Engineer: The target is Cytoplasmic protein: MNATREYCLSKRKATEDSPDGWNATCMRLNNKIFAIVNHEEGEKAAITLKCDPELALRLREEYPETIIPGYHMNKKHWNTVYIHKDVEQVQINKMIDWSYDLVLQSFSKKKQQELLY

The starting nanobody, numbered sequentially along its chain, is: QVQLVESGGGLVQPGGSLRLSCAASGFTLGYYAMTWVRQAPGKGPEWIAVISILGTIRRTDSTKGRFTISRDNAKNTLYLQMTSLKPEDTALYYCAKLKQKSRTIDYRGPGTQVTVSS

Co-folded model of the target and the binder:
């Protein structure tokens, strides 16, 4: 979990907070969540990430015991990824990048430039 | 409709390089595992390399690292960079979309011919 959290915070302008009652840490870009890191250990340790709906389905089909519908967020647009199963850290980091980029792209072009520069 | 169209083949001298392209339409290429396969005259098909949805690459040992699979999701295009080409690389090269967990071919293109000869 430490490497996954650190990678999320390495994203430009990323911040973290821990909402009461969630047993998780939210990673945000300009107040929008791009990742939710649960506080579980071992095989239950997971990160929930935003994903294109079609890609989310393909990932669940390919990794059915590791990538499941997101359980705190809209299940069409979010996946939960168990980080200690058959997906490597470099692949988890790629999915973090995708989630971050989707959230970034949800802002106006002016806001995107402000967040990047 | 699903379509894959390869290009970039041709006649090349030994030691040369080629980059093959595979343009996909009718589906989003980056959402599927993709592969390059070659078939030489009189031989069965030989897979060359595969790239997973998450970008993991596996390559056949027979090309000894001379061929690199990649893709550009913005252009919906798969590539095969070939270097240090040898006469035994002469074959029809085609790309294919793979079914998820089975890794069997779901759809393939018609292929592009690579001929390595002096």

Every structure and outcome here is computed, from comparisons of predicted interfaces, rather than measured.

What do Y to R at position 31 and I to Y at position 53 do to the binder's affinity?

Analyst: They sharply lower predicted affinity. Binder Y31 originally hydrogen-bonds to target D52 and rests against target E54 and L55, while binder I53 meets target R58, L59 and E62. The variant cannot be placed reliably, and neither replacement can be singled out.

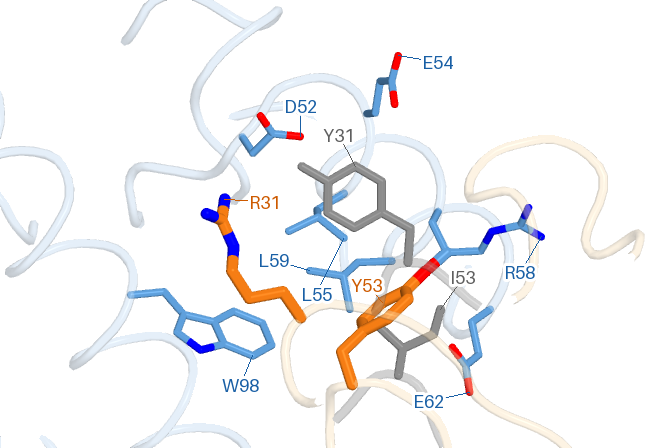
Y to R at position 31 and I to Y at position 53, old side chains gray and new orange, with target D52, E54, R58 and E62 in blue. These views use one predicted model apiece and draw its polar contacts as dashes; the discussion ignores those that don't recur across predictions.

Engineer: With Y to E at position 31 and L to V at position 54, does the binder hold on more tightly?

Analyst: Seemingly not; its predicted grip loosens greatly, leaving no dependable pose. Binder L54 normally fills a largely hydrophobic pocket of target L59, Y63, V87, Q91, M95 and W98. Valine may underfill it, and glutamate may repel target D52 and E54.

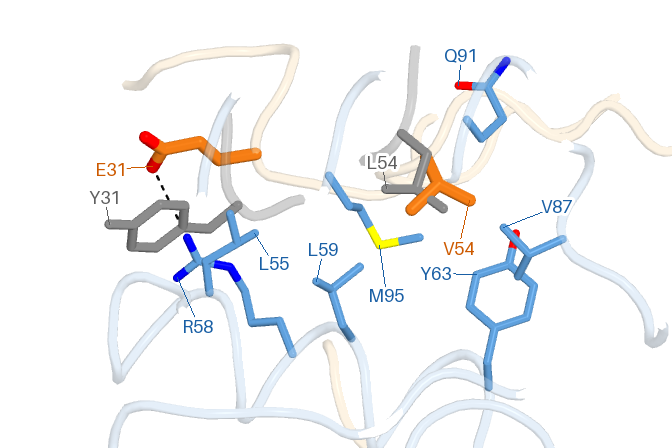
Y to E at position 31 and L to V at position 54, with target L55, L59, Y63 and M95.

Engineer: For Y to Q at position 31 with L to I at position 54, which way does binding move?

Analyst: Steeply downward in the prediction, with no reliable placement. Glutamine lacks tyrosine's ring and isoleucine branches differently from leucine, so either could spoil the fit.

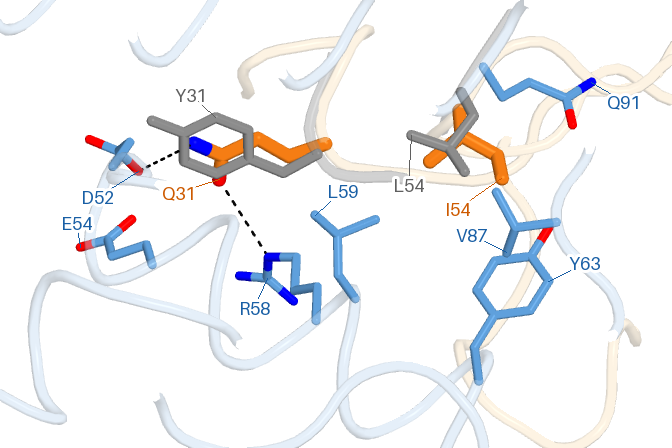
Y to Q at position 31 and L to I at position 54, with target D52, E54, L59 and Y63.

Engineer: What does S to T at position 102 do to affinity?

Analyst: Nothing meaningful; predicted affinity holds steady. Neither side chain at this CDR3 position keeps contact with the target. The starting design remains the current lead.

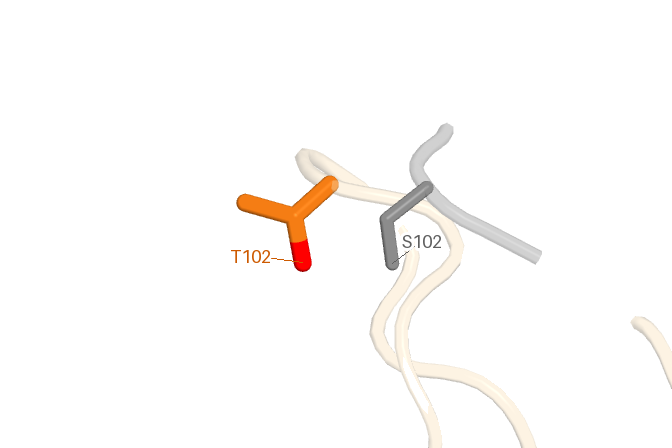
S to T at position 102, with no target residue close enough to draw.

Engineer: Does Y to K at position 31 tighten the hold?

Analyst: Seemingly not; the modelled hold is far weaker and the pose uncertain. Lysine's charge might seem suited to target D52 and E54, but this lone replacement suggests that tyrosine's ring and hydroxyl matter more.

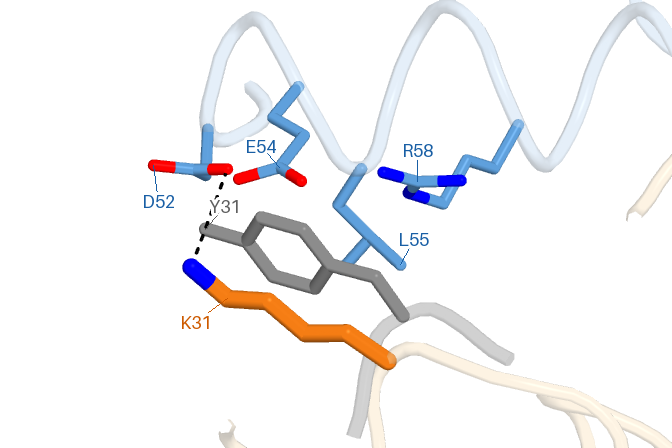
Y to K at position 31, with target D52, E54, L55 and R58.

Engineer: Which way does binding go with G to W at position 30, K to R at position 101 and R to Y at position 103?

Analyst: Upward: predicted binding improves, making this the current lead. Binder W30 reaches target L55 and W98, where glycine made no lasting contact. Binder R101 lies against target E61 and P64, whereas lysine only grazed E61. Binder Y103 trades a salt bridge with target E62 for a hydrogen bond and packing. Broader contact may explain the gain, but no single replacement can be credited.

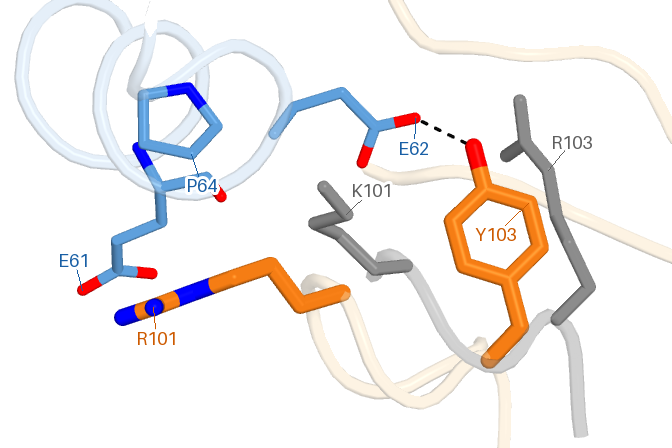
K to R at position 101 and R to Y at position 103, with target E61, E62 and P64.

Engineer: What does L to R at position 54 do to affinity?

Analyst: It greatly lowers predicted affinity, and no trustworthy pose emerges. In the current lead, binder L54 fills its pocket and makes a backbone hydrogen bond to target K94. Burying a long, charged side chain there is probably costly.

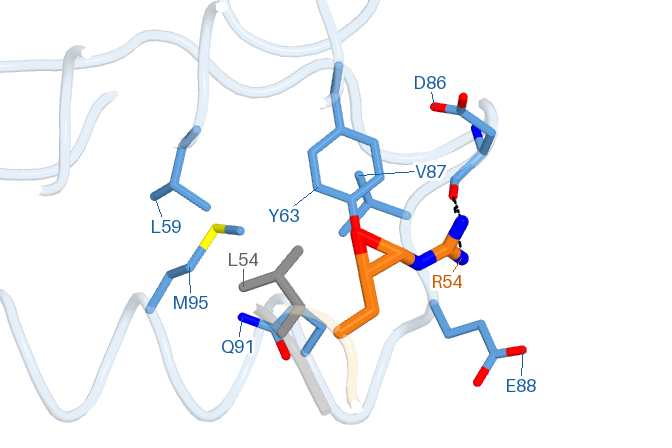
L to R at position 54, with target L59, Y63, V87 and M95.

Engineer: Does I to W at position 53 give a firmer grip?

Analyst: Seemingly not; the computed grip is much looser, with no settled placement. Binder I53 nestles against target R58 and L59, where tryptophan may be too bulky.

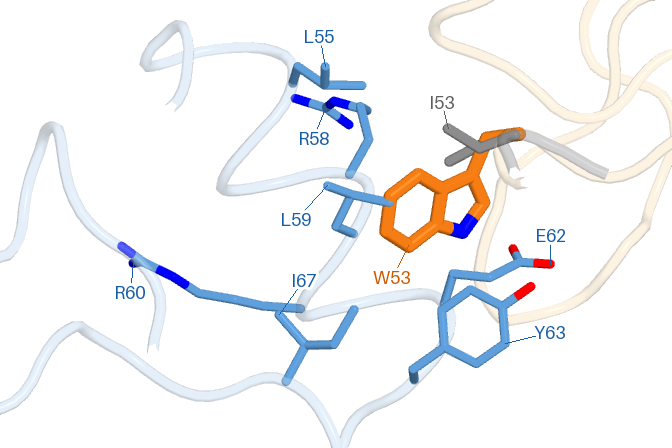
I to W at position 53, laid onto the earlier design's pose, with target R58, L59 and E62.

Engineer: Where does binding head with W to Y at position 30, S to F at position 52 and L to W at position 54?

Analyst: Far downward in the prediction. Beforehand, binder W30 meets target L55 and W98, binder S52 brushes target Y63, and binder L54 occupies the pocket. Two large aromatics might crowd CDR2, but the new pose is too uncertain to tell.

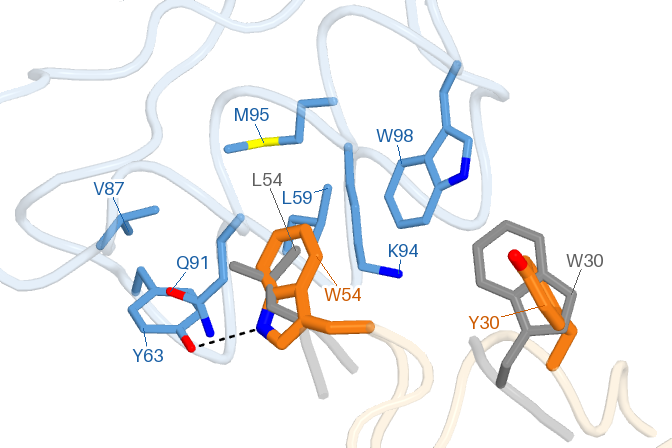
W to Y at position 30 and L to W at position 54, with target L59, Y63, M95 and W98.

Engineer: What do W to G at position 30 and A to I at position 33 do to affinity?

Analyst: They lower predicted affinity. Glycine gives up target L55 and W98, while binder I33 only skims target E62, where alanine had no stable contact. Binder R101 also loses its packing against target E61. Either replacement could be responsible.

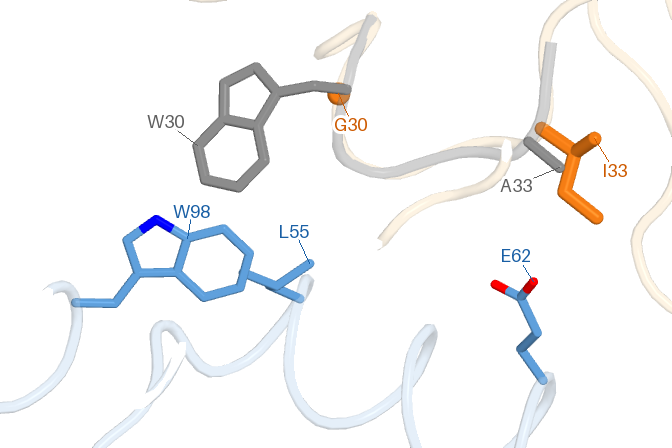
W to G at position 30 and A to I at position 33, with target L55, E62 and W98.

Engineer: Does the variant with Y to E at position 32 hold on more tightly?

Analyst: Seemingly not; its predicted grip loosens. Binder Y32 hydrogen-bonds to target E54 and leans on target R58. Glutamate forms a salt bridge with that arginine but brings negative charge near E54, which may outweigh the gain. Binder R101 again loses its packing against target E61.

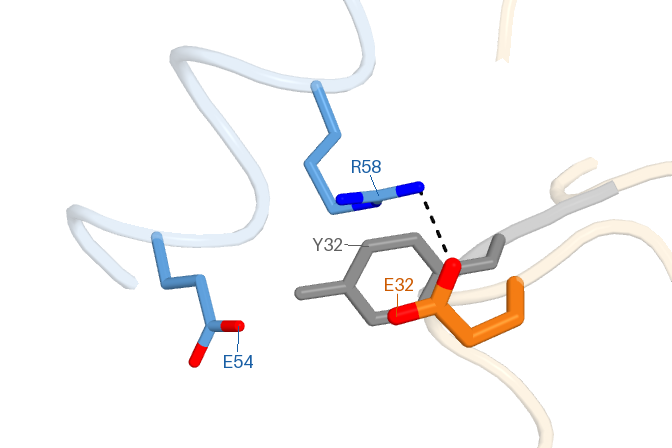
Y to E at position 32, with target E54 and R58.

Engineer: For I to F at position 53, what is the direction of any change?

Analyst: Downward: modelled binding deteriorates greatly, without a credible pose. As with tryptophan, an aromatic ring probably fits poorly where isoleucine meets target R58 and L59.

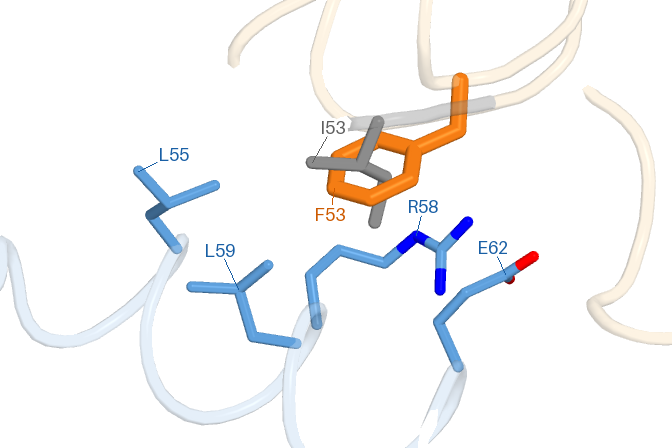
I to F at position 53, with target L55, R58, L59 and E62.

Engineer: What do W to I at position 30, Y to F at position 31 and Q to E at position 100 do to affinity?

Analyst: They lower expected affinity. Binder I30 loses target L55 and W98, and binder F31 keeps target D52 and L55 but drops E54. Binder E100 swaps a hydrogen bond to target R58's backbone for a salt bridge with that residue, but sits near the like-charged target E61. The backbone bond to target K94 also disappears. These effects cannot be separated.

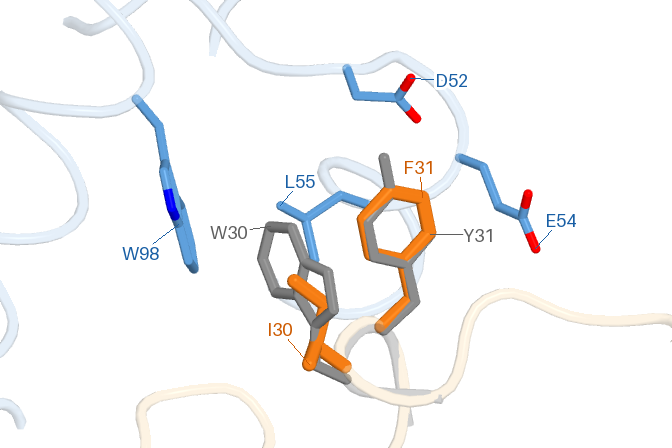
W to I at position 30 and Y to F at position 31, with target D52, E54, L55 and W98.

Engineer: Does Q to L at position 100 tighten the hold?

Analyst: Seemingly yes; the predicted hold strengthens, and this becomes the current lead. Leucine gives up glutamine's hydrogen bond to target R58's backbone but still lies against target R58 and E61, plausibly suiting the hydrocarbon stems of those charged side chains. Binder Y32 also gains a hydrogen bond to target R58.

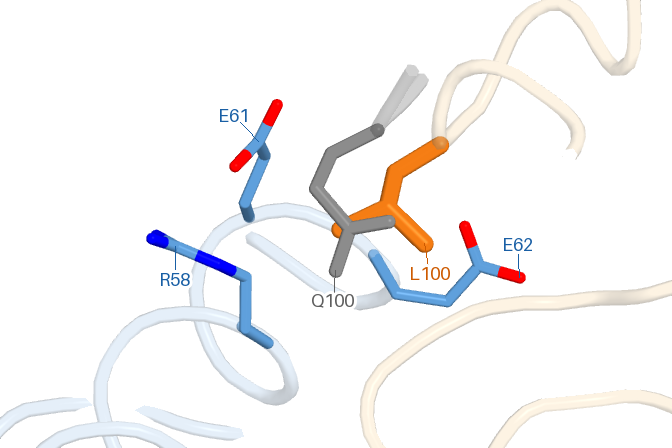
Q to L at position 100, with target R58, E61 and E62.

Engineer: Which way does binding move with S to Y at position 52 and L to I at position 54?

Analyst: Sharply downward in the prediction. Binder Y52 loses serine's faint touch on target Y63. Binder I54 stays in the pocket but loses target V87 and W98 and the backbone bond to target K94. Binder T56 gains packing against target Q91, while binder I53 loses target R58, suggesting that the pair disturbs how CDR2 sits.

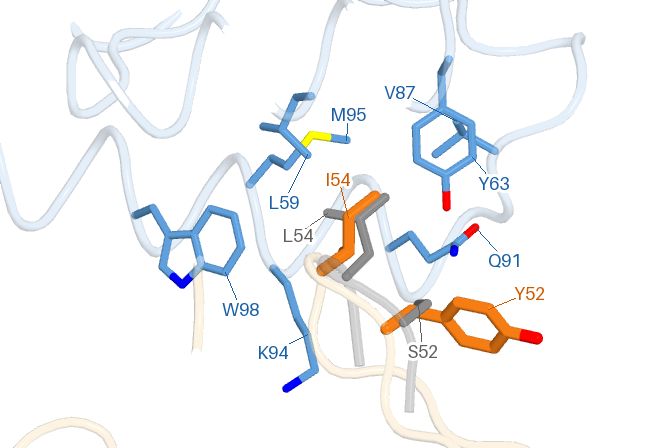
S to Y at position 52 and L to I at position 54, with target Y63, V87, K94 and W98.

Engineer: What does T to I at position 56 do to affinity?

Analyst: It lowers computed affinity. Threonine hydrogen-bonds to target Q91, whereas isoleucine merely rests against it, so the hydroxyl appears useful.

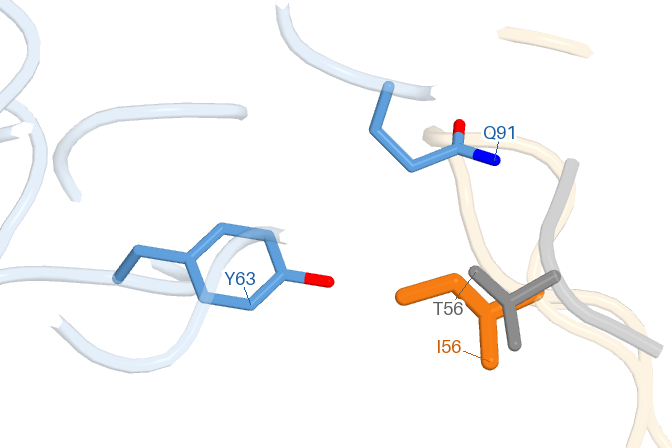
T to I at position 56, with target Y63 and Q91.

Engineer: With W to G at position 30 and S to T at position 102, does the binder hold on more tightly?

Analyst: Seemingly yes; predicted binding improves, making this the current lead. The contacts do not explain why. Glycine loses target L55 and W98, binder position 102 still has no lasting contact, and binder Y32 loses its hydrogen bond to target R58.

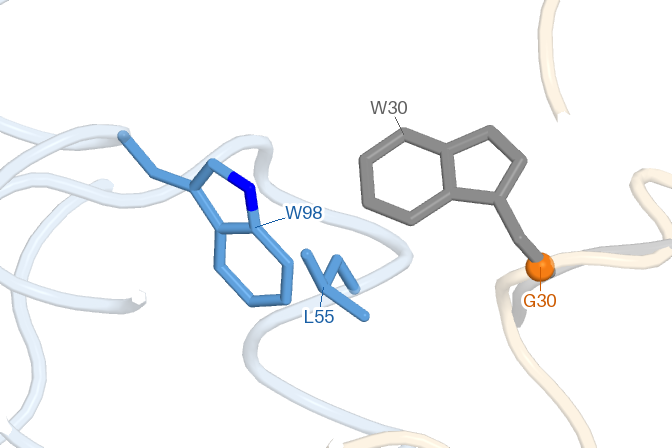
W to G at position 30, with target L55 and W98.

Engineer: Which way does binding go with Y to P at position 31, S to D at position 52 and I to L at position 53?

Analyst: Downward: predicted binding deteriorates. Binder P31 touches target E54, L55 and R58 but lacks the hydrogen bond to target D52. Aspartate, like serine, only grazes target Y63 and Q91, while binder L53 adds target L55. Binder Y32 regains its bond to target R58, but binder L54 loses target V87. The losses may outweigh the gains.

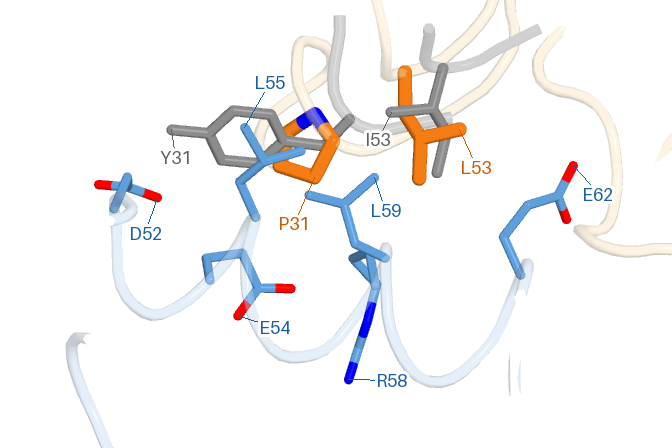
Y to P at position 31 and I to L at position 53, with target D52, L55, R58 and L59.

Engineer: Which design is best overall?

Analyst: The one carrying Q to L at position 100, K to R at position 101, S to T at position 102 and R to Y at position 103. Its predicted binding is far better than the starting design's, with moderate confidence in the interface: QVQLVESGGGLVQPGGSLRLSCAASGFTLGYYAMTWVRQAPGKGPEWIAVISILGTIRRTDSTKGRFTISRDNAKNTLYLQMTSLKPEDTALYYCAKLKLRTYTIDYRGPGTQVTVSS

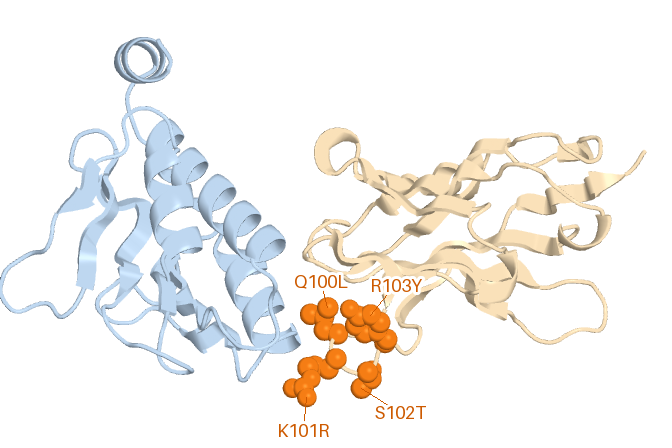
The whole final complex, target pale blue and binder pale orange, with side chains that differ from the start as orange spheres.

Engineer: What does this target want from a binder?

Analyst: In CDR2, the predictions favor leucine at 54 for the pocket around target L59, Y63, M95 and W98, compact aliphatic isoleucine at 53, and threonine at 56 to hydrogen-bond with target Q91. In CDR1, they favor tyrosines at 31 and 32, against target D52, E54, L55 and R58. In CDR3, they favor nonpolar leucine at 100 along target R58 and E61. Binder R101 and Y103 cover target E61, E62 and P64, though their separate contributions are unknown, and tryptophan at binder position 30 appears dispensable.

The predictions disfavor aromatic bulk at binder position 53, lysine at 31, glutamate at 32, arginine at 54 and isoleucine at 56. Every variant replacing binder Y31 or L54 is predicted to bind more weakly, though most carry other replacements too.